The surface that this nanobody covers on its target centres on an exposed phenylalanine in a loop. On one side lies a second loop carrying an arginine and an aspartate, and on the other are helices that offer glutamates, a lysine and a few greasy side chains. The target is the tRNA threonylcarbamoyladenosine biosynthesis protein TsaE from Verrucomicrobiota, perhaps a single domain of it. TsaE proteins help to make a modified adenosine found in many tRNAs.

Target sequence: MKKILTSEKETREFGAEIAGDLRPGDVLGLMGQLGAGKTHFTQGIVAALGSETAVTSPTFTLVNEYHDGRLPVFHFDFYRMDSPDEVVKIGWDEFLDEPGVVIVEWADKFPELLPDHTTWWKFSMAEDESRVLES
Starting nanobody sequence: EVQLVESGGGLVQPGGSLRLSCAASGRTSNTYPMGWFRQAPGKGRELVASIKVSSGSTYYPDSVEGRFTISRDNAKRMVYLQMNSLRAEDTAVYYCAAGVLLSTGRLKVYWGQGTQVTVSS

This is the structural model for those sequences.
């Protein structure tokens, strides 16, 4: 699937569309260049699930949890992680076992950690600065 | 439980420098990241520096990179923020934060009470 998005709002709206199909145990691996919309996509998902919590990249906590929607969301960002062992230390295996959705920005940094049922999304920017999402 | 006490805030002119200190006490053995956040009036709390206890790896957002430096003294249980080339937009309450790894693998964040930094002529 390929989607061309022309704004941050469209990126959030597409995240909202994807949220309708999410089930407990789903894992989304987000990869692609900085500024291409990974966090806005996650914001769209979290908001569509009914959360009123503002979504930010988990740079300090290394994982953010959103429990106030219809499905829990566990939001990781591997960009600042030093190793796969660090991801495991912050409870990766436990989050995968919980009923909820795991969303991982920069997931291709440690692809060996992601389960086989992971849905991968590649974010890129076209020459006209529109965002391109591919799965 | 971890307790954090900040100090070193104050009034400084634009272009000046301040060094903030954060003393950590309590159960600090499982502390993983430590960092500094700031909150200006009417805005949310934003990360300005972090350091990982195990590796010493640091992070800064673009707004402060090159001007702010985080450091640690393990023996004294201290974390510092050296702030140079201060600007009016750096005016905020600065909070020390520590992430503690729980036995369940989750990270709980502890906050200090905050110290005011005011940059004005």
């Amino acid at each position: 699937m390929k989607k061309i998005l022309t704004s941050e709002k469209e990126t959030r709206e597409f995240g909202a569309e994807i949220a309708g199909d999410l089930r407990p145990g789903d894992v989304l691996g987000l990869m692609g260049q900085l500024g291409a919309g990974k966090t806005h996509f996650t914001q769209g998902i979290v908001a569509a699930l009914g959360s009123e919590t503002a979504v930010t990249s988990p740079t300090f906590t290394l994982v953010n949890e959103y429990h106030d929607g219809r499905l829990p969301v566990f939001h990781f960002d591997f960009y600042r992680m030093d190793s796969p062992d660090e991801v495991v230390k912050i409870g990766w295996d436990e989050f995968l076992d919980e009923p909820g959705v795991v969303i991982v920005e920069w997931a291709d940094k440690f692809p060996e950690l992601l389960p086989d049922h992971t849905t991968w999304w590649k974010f890129s920017m076209a020459e006209d600065e529109s965002r391109v999402l591919e799965s | 439980e971890v307790q954090l006490v900040e100090s070193g805030g104050g009034l400084v002119q634009p272009g000046g420098s301040l060094r903030l200190s954060c003393a950590a006490s309590g159960r600090t053995s499982n502390t993983y990241p430590m960092g500094w956040f700031r909150q200006a009036p009417g805005k949310g709390r934003e990360l300005v520096a972090s350091i990982k206890v195990s590796s010493g790896s640091t992070y800064y957002p673009d707004s402060v990179e090159g001007r702010f430096t985080i450091s640690r003294d393990n023996a004294k249980r201290m974390v510092y923020l050296q702030m140079n080339s201060l600007r009016a937009e750096d005016t905020a309450v600065y909070y020390c934060a520590a992430g503690v790894l729980l036995s369940t693998g989750r990270l709980k964040v502890y906050w200090g009470q905050g110290t005011q930094v005011t940059v004005s002529s």

Residues are numbered sequentially along each chain as shown, so the nanobody numbers follow no antibody scheme. Every structure and every outcome described here was computed, not measured, and any of the predicted effects on binding may prove mistaken.

In the starting model, the target's F60 is the hub. Binder residues P33 (CDR1), S50 (CDR2), A97 and V109 (CDR3), and the framework residues F37 and L47 all rest against it. Around this hub, Y32 in CDR1 lies on the target's L62 and E86 and hydrogen-bonds to E86. In CDR2, K52 forms salt bridges with D82 and E86, S55 and S57 hydrogen-bond to D82, and Y59 covers T59 and R80. In CDR3, R106 pairs with E65 and E98 and lies on F95, while L101 meets K89 and I90, and L107 meets T61. This design is the first baseline. Each variant is compared with the baseline of its moment, and its substitutions are carried forward only if it is predicted to do better.

The first variant, P33L/M34T, changed two neighbouring CDR1 residues. It outperformed the baseline in silico, so both substitutions were kept. L33 rested against the target's F60 just as P33 had, and T34, like M34, only grazed it. The contacts therefore do not explain the predicted gain, and the pair cannot be split into separate contributions.

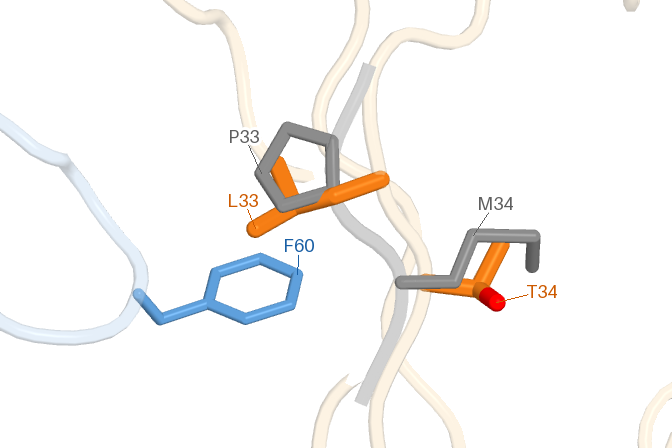
Close-up of P33L/M34T near the target's F60, with the old side chains in gray, the new ones in orange and the target's residues in blue. Here and below, any dashes link polar atoms that lie close in one sampled model; the text goes by what most predictions agree on, which may be fewer bonds.

The next variant, Y32N, replaced a CDR1 tyrosine with asparagine. It was predicted to diminish binding severely, and the baseline stayed as it was. Y32 had lain against the target's L62 and E86 while hydrogen-bonding to E86. With N32, the modelling did not settle on a reliable arrangement of the complex, so no replacement contacts can be read. A likely reason is that asparagine lacks the aromatic ring that covered L62.

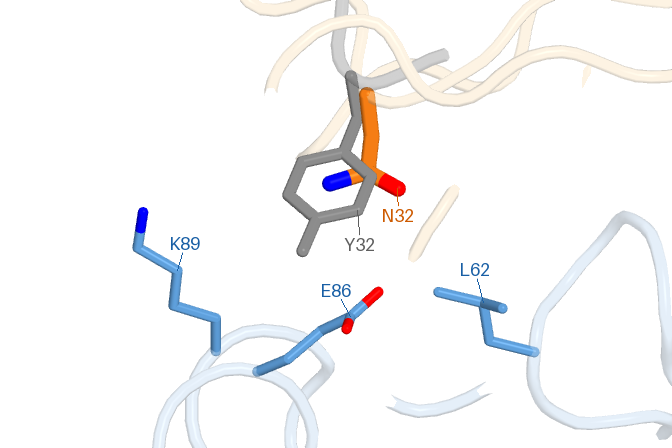
Close-up of Y32N with the target's L62, E86 and K89.

G35Q put a glutamine in place of a CDR1 glycine that only brushed the target's F60. The variant underperformed the baseline in silico by a wide margin and was not adopted. Again the modelled complex was too uncertain to yield contacts. Glutamine is far bulkier than glycine, and the space beside F60 may be too tight for it.

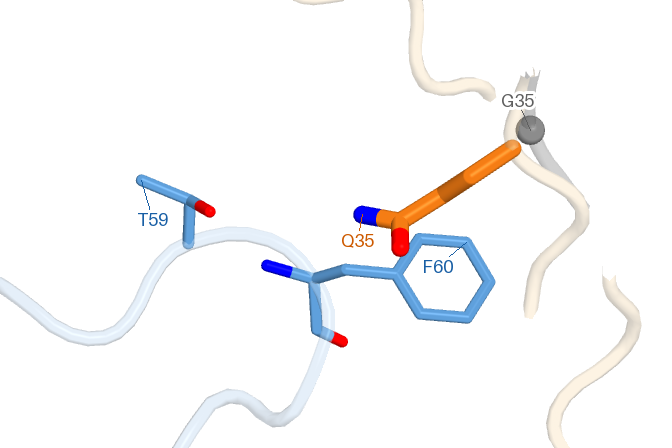
Close-up of G35Q, laid onto the earlier design's pose, with the target's T59 and F60.

S55T/S57G altered two CDR2 serines, both of which hydrogen-bonded to the target's D82. Predicted binding was diminished, and the serines stayed. T55 merely grazed D82, and G57 had no lasting contact with the target. Glycine has no side chain to offer an aspartate, which may account for part of the loss. Threonine does keep a hydroxyl, yet its hydrogen bond was missing from the model. The two effects cannot be separated.

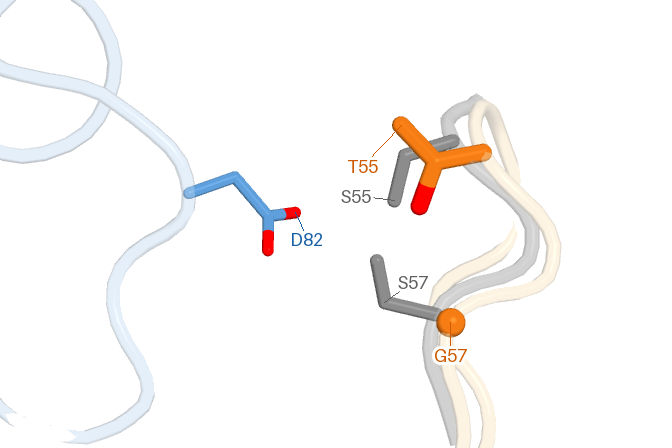
Close-up of S55T/S57G with the target's D82.

T34F returned to CDR1, exchanging the recently introduced threonine for a large aromatic residue. In silico it performed about as well as the baseline, which was left unchanged. F34 made the same faint contact with the target's F60 that T34 had made. The added ring apparently found no new surface to cover, which would fit the neutral prediction.

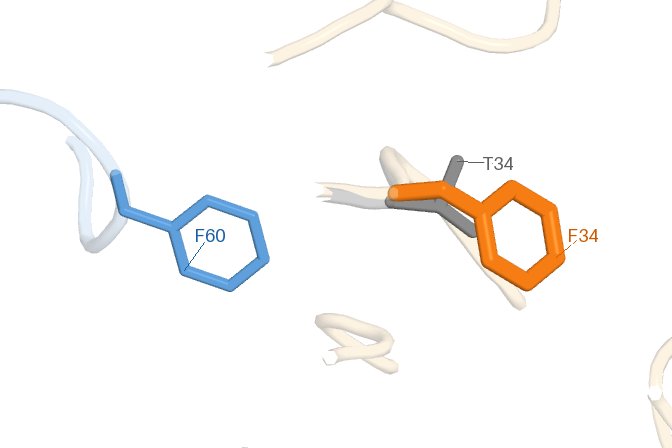
Close-up of T34F with the target's F60.

With G99K, a CDR3 glycine that lightly touched the target's F60 became a lysine. The predicted effect was a large loss of binding, and G99 was retained. No dependable arrangement emerged from the modelling, so the fate of the lysine is unclear. A plausible reason is that a long, charged side chain suits the neighbourhood of the greasy F60 poorly.

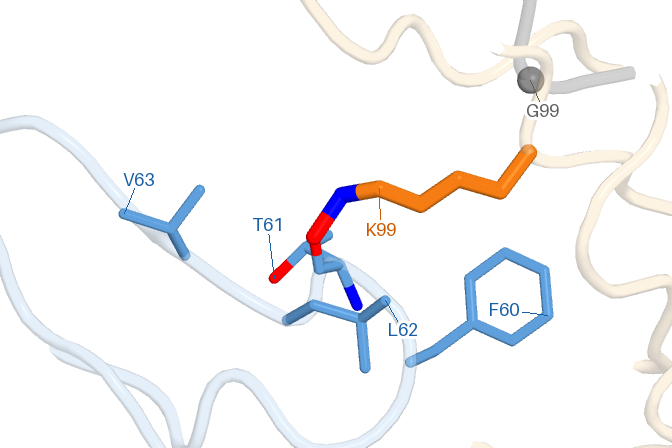
Close-up of G99K with the target's F60, T61, L62 and V63.

Y32R/L33D replaced two CDR1 residues with charged ones. It fell far short of the baseline in silico, and neither substitution was kept. Before the change, Y32 had covered the target's L62 and hydrogen-bonded to E86, while L33 had rested on F60. The variant gave no trustworthy contacts. Arginine could in principle attract E86, but the pair gives up an aromatic and a greasy side chain beside L62 and F60, a probable cost. The variant does not show which change mattered more.

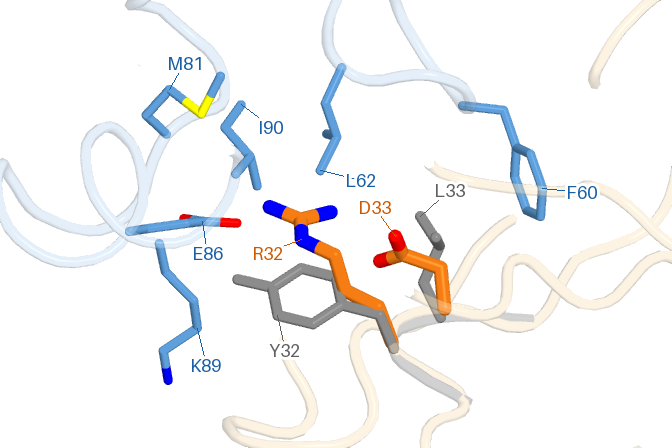
Close-up of Y32R/L33D, laid onto the earlier design's pose, with the target's F60, L62, M81, E86, K89 and I90.

A97S/R106E modified two CDR3 positions. Binding was predicted to diminish strongly, so A97 and R106 remained. A97 had rested on the target's F60, and R106 had formed salt bridges with E65 and E98 while lying on F95. The modelled complex again lacked a reliable arrangement. Placing a negative glutamate where arginine had faced two glutamates would be expected to replace attraction with repulsion, although the effect of A97S was not isolated.

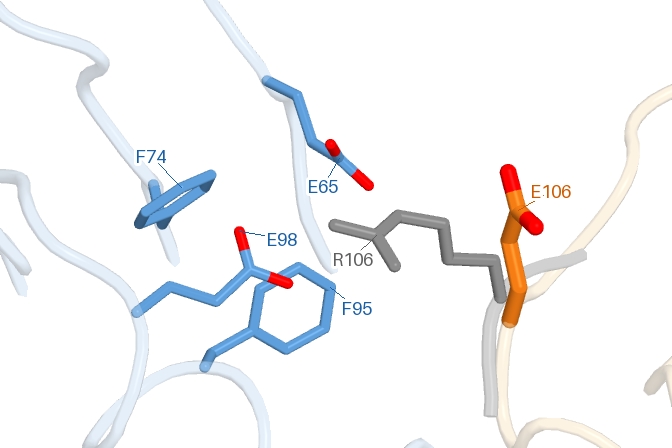
Close-up of R106E with the target's E65, F74, F95 and E98.

Y59Q exchanged a CDR2 tyrosine for glutamine. This variant greatly underperformed the baseline in silico and was set aside. Y59 had covered both T59 and R80 of the target, whereas Q59 kept only R80. Elsewhere, L47 lost its contact with F60, and S57 lost its hydrogen bond to D82. Glutamine has no aromatic ring with which to cover the same surface, a likely part of the cost.

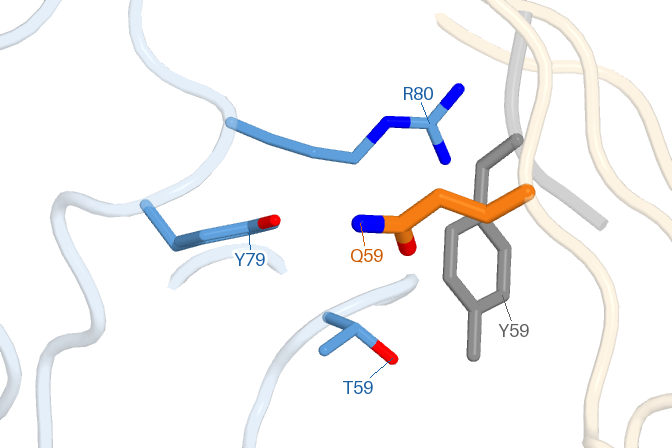
Close-up of Y59Q with the target's T59, Y79 and R80.

L33S tested a small polar residue at the CDR1 position that leucine had taken over from proline. Its predicted binding was worse than the baseline's, so L33 stayed. Leucine had rested firmly on the target's F60, but S33 only skimmed it. K52 also lost its packing against E86, and S55 and S57 lost their hydrogen bonds to D82. Serine probably offers too little greasy surface to cover F60.

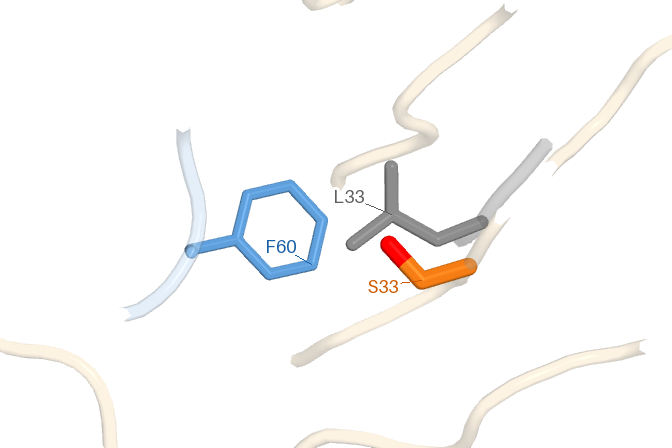
Close-up of L33S with the target's F60.

Y59E placed a negative charge at the CDR2 position where glutamine had been tried. The variant underperformed the baseline in silico, and Y59 was retained. E59 still lay against the target's R80 but gave up T59, and no salt bridge to R80 appeared. L47 moved off F60, K52 no longer packed on E86, and S57 lost its hydrogen bond to D82. Opposite charge alone apparently did not make up for the missing aromatic surface.

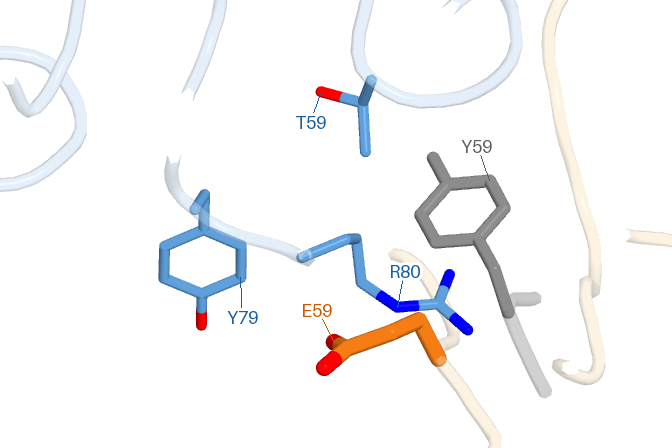
Close-up of Y59E with the target's T59, Y79 and R80.

Y59M tried a greasy but non-aromatic side chain at the same place. It too was predicted to diminish binding, leaving the baseline unchanged. M59 actually touched more of the target than tyrosine had, reaching Y79 as well as T59 and R80. K52 came to rest on R80, and the backbone of S57 hydrogen-bonded to R80. Against this, L47 lost F60, K52 lost its packing on E86, and S55 lost its hydrogen bond to D82. The losses elsewhere may have outweighed the local gains.

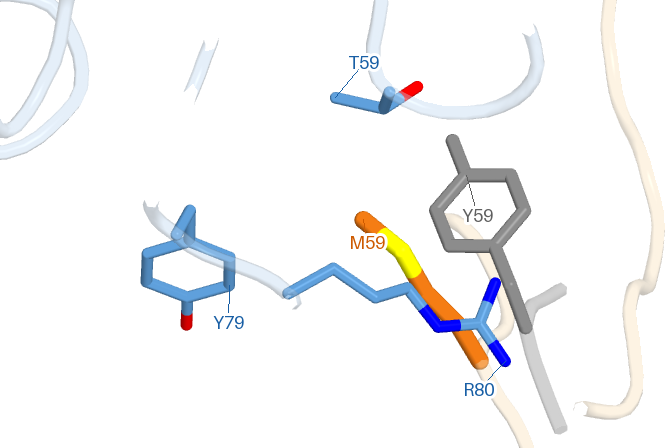
Close-up of Y59M with the target's T59, Y79 and R80.

T34R/Y59E combined a new CDR1 arginine with the glutamate already seen in CDR2. In silico it was far inferior to the baseline, and neither substitution was adopted. R34 only grazed the target's F60, as T34 had. This time E59 did form a salt bridge with R80, and the backbone of S57 hydrogen-bonded to R80. The contacts of L47 with F60, of K52 with E86 (its packing) and of S55 with D82 were lost. Those losses may explain a decline, but the contacts do not show why it was steeper than with Y59E alone.

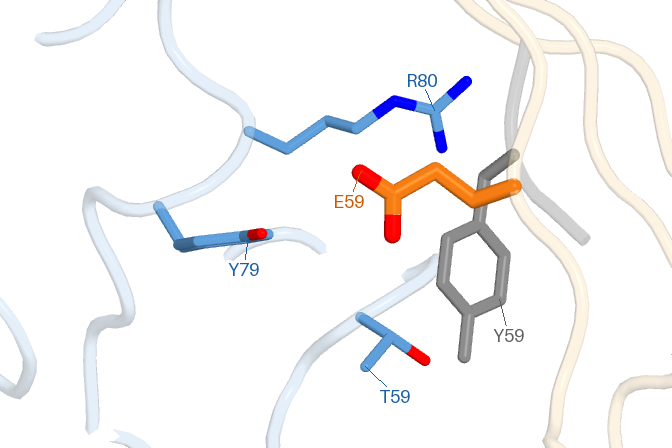
Close-up of Y59E, from the T34R/Y59E variant, with the target's T59, Y79 and R80.

G99N revisited the CDR3 glycine, this time with a short, uncharged polar residue. The variant was predicted to boost binding, and N99 joined the baseline. Where G99 had only brushed the target's F60, the N99 side chain hydrogen-bonded to the backbone of F60 and T61 and rested on both residues. L33 also reached L62, and the backbone of S57 hydrogen-bonded to R80. The hydrogen bonds from Y32 to E86 and from S55 to D82 disappeared, as did the packing of K52 on E86, though K52 now lay on D82. The new polar contacts in the centre probably more than offset these losses.

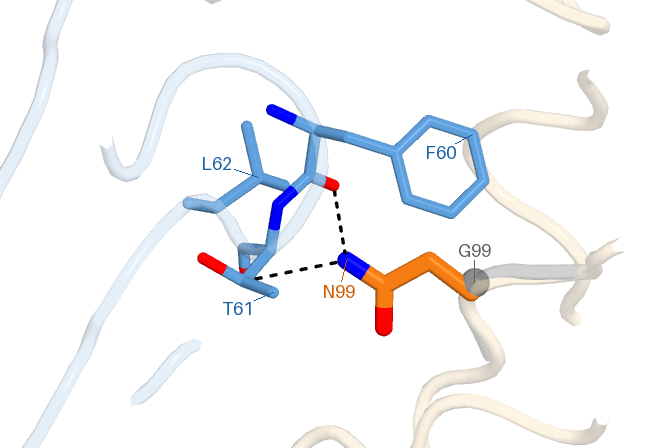
Close-up of G99N, with the old binder laid onto the new pose, and the target's F60, T61 and L62.

G35A/S57R was compared with this new baseline. It underperformed in silico, so G35 and S57 were kept. A35 packed against the target's F60, which G35 had only brushed. In CDR2, however, R57 merely grazed R80 and D82, and the backbone hydrogen bond that S57 had made to R80 was gone. L47 and S50 both lost F60. An arginine close to the target's own arginine may be unfavourable, but the two substitutions were not tested apart.

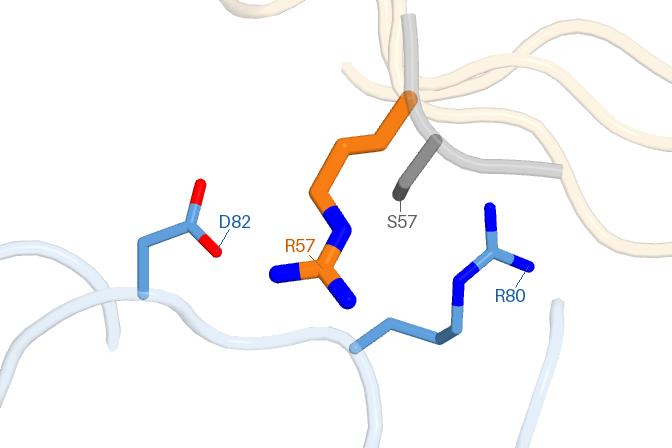
Close-up of S57R with the target's R80 and D82.

T34R/Y59N paired the CDR1 arginine with an asparagine in CDR2. Predicted binding was essentially level with the baseline, which did not change. R34 again only skimmed the target's F60. In the current baseline Y59 had already been reduced to a light touch on R80, and N59 touched T59, Y79 and R80 just as lightly. L47 lost F60. With so little contact left at position 59, there was probably less for a substitution to spoil.

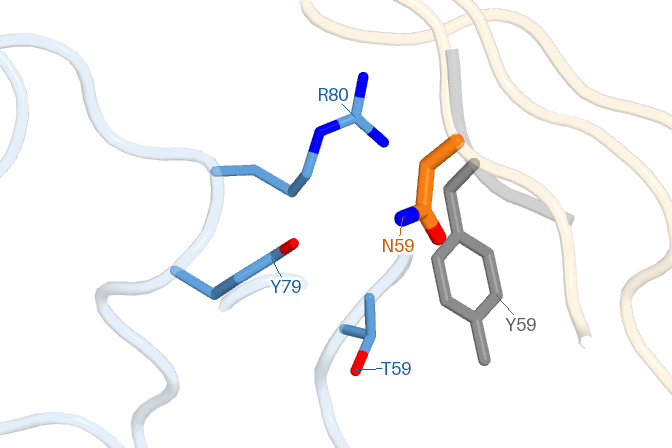
Close-up of Y59N with the target's T59, Y79 and R80.

T58I/L107N joined a CDR2 substitution to one in CDR3. The variant outperformed the baseline in silico, and both changes were carried forward. I58 grazed the target's R80 much as T58 had. L107 had packed on L62 and I90; N107 kept I90, gave up L62, and used its side chain to hydrogen-bond to the backbone of T61. Y32 regained its hydrogen bond to E86, and the backbones of G105 and the target's G91 became hydrogen-bonded. Y32 lost I90, L33 lost L62, and K52 lost its packing on D82. The added polar contacts plausibly account for the gain, though T58I was never tested alone.

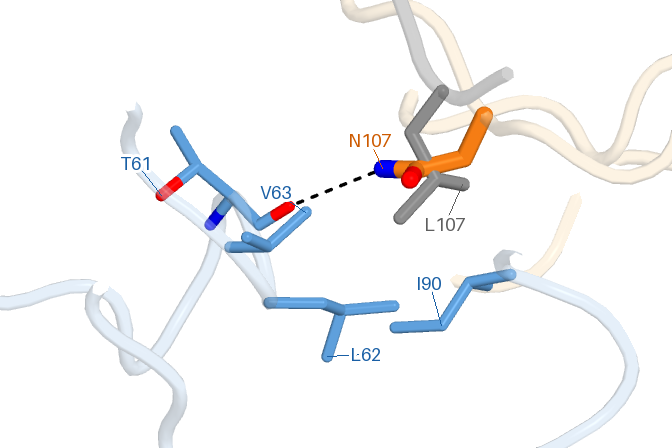
Close-up of L107N with the target's T61, L62, V63 and I90.

This last variant is the best design overall, and it is predicted to bind far better than the starting nanobody. It carries P33L, M34T, T58I, G99N and L107N.

Final nanobody sequence: EVQLVESGGGLVQPGGSLRLSCAASGRTSNTYLTGWFRQAPGKGRELVASIKVSSGSIYYPDSVEGRFTISRDNAKRMVYLQMNSLRAEDTAVYYCAANVLLSTGRNKVYWGQGTQVTVSS

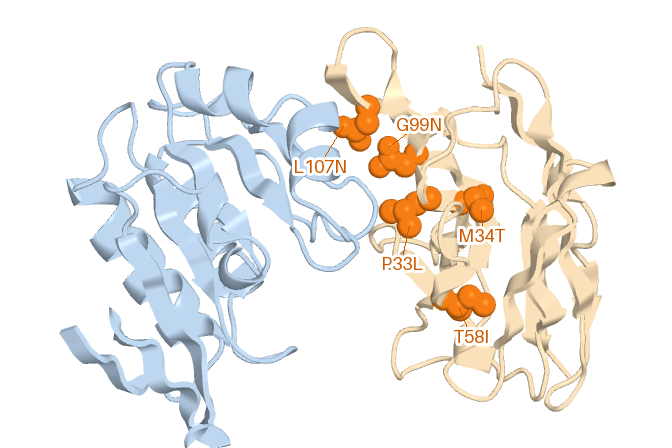
The whole final complex, with the target in pale blue, the binder in pale orange, and the side chains that differ from the start shown as orange spheres.

What this target wants, as far as the predictions show, is a greasy pocket around its F60, framed by well-placed polar and charged contacts. L33, F37, L47, A97 and V109 supply most of that greasy surface in the final model. At position 33, leucine is favoured over serine. Position 35 seems to need a very small residue: glutamine was strongly disfavoured, while alanine was tried only alongside S57R. Position 34 appears tolerant, since threonine and phenylalanine scarcely differed in effect.

The predictions favour tyrosine at position 32, where it can cover L62 and hydrogen-bond to E86. They also favour short, uncharged asparagine at position 99, where lysine fared badly. Asparagine at position 107 looks promising for the same kind of contact with the target's loop backbone, but it arrived together with T58I. Positive charge belongs opposite the target's acids: K52 faces D82 and E86, and R106 faces E98. K52 was never varied, and R106E was tested only with A97S, so these two lessons rest largely on the contacts and on charge.

The edge of CDR2 calls for more caution. Tyrosine at position 59 was preferred to glutamine, glutamate and methionine before N99 was present, but asparagine there, paired with T34R, was neutral afterwards. S57 is worth keeping, although both of its replacements came with a second change. The hydrogen bonds from S55 and S57 to D82 are not indispensable, because the final model lacks them. Above all, the predictions advise against bulk beside F60 at position 35, long charged side chains at position 99, and negative charge facing the target's glutamates.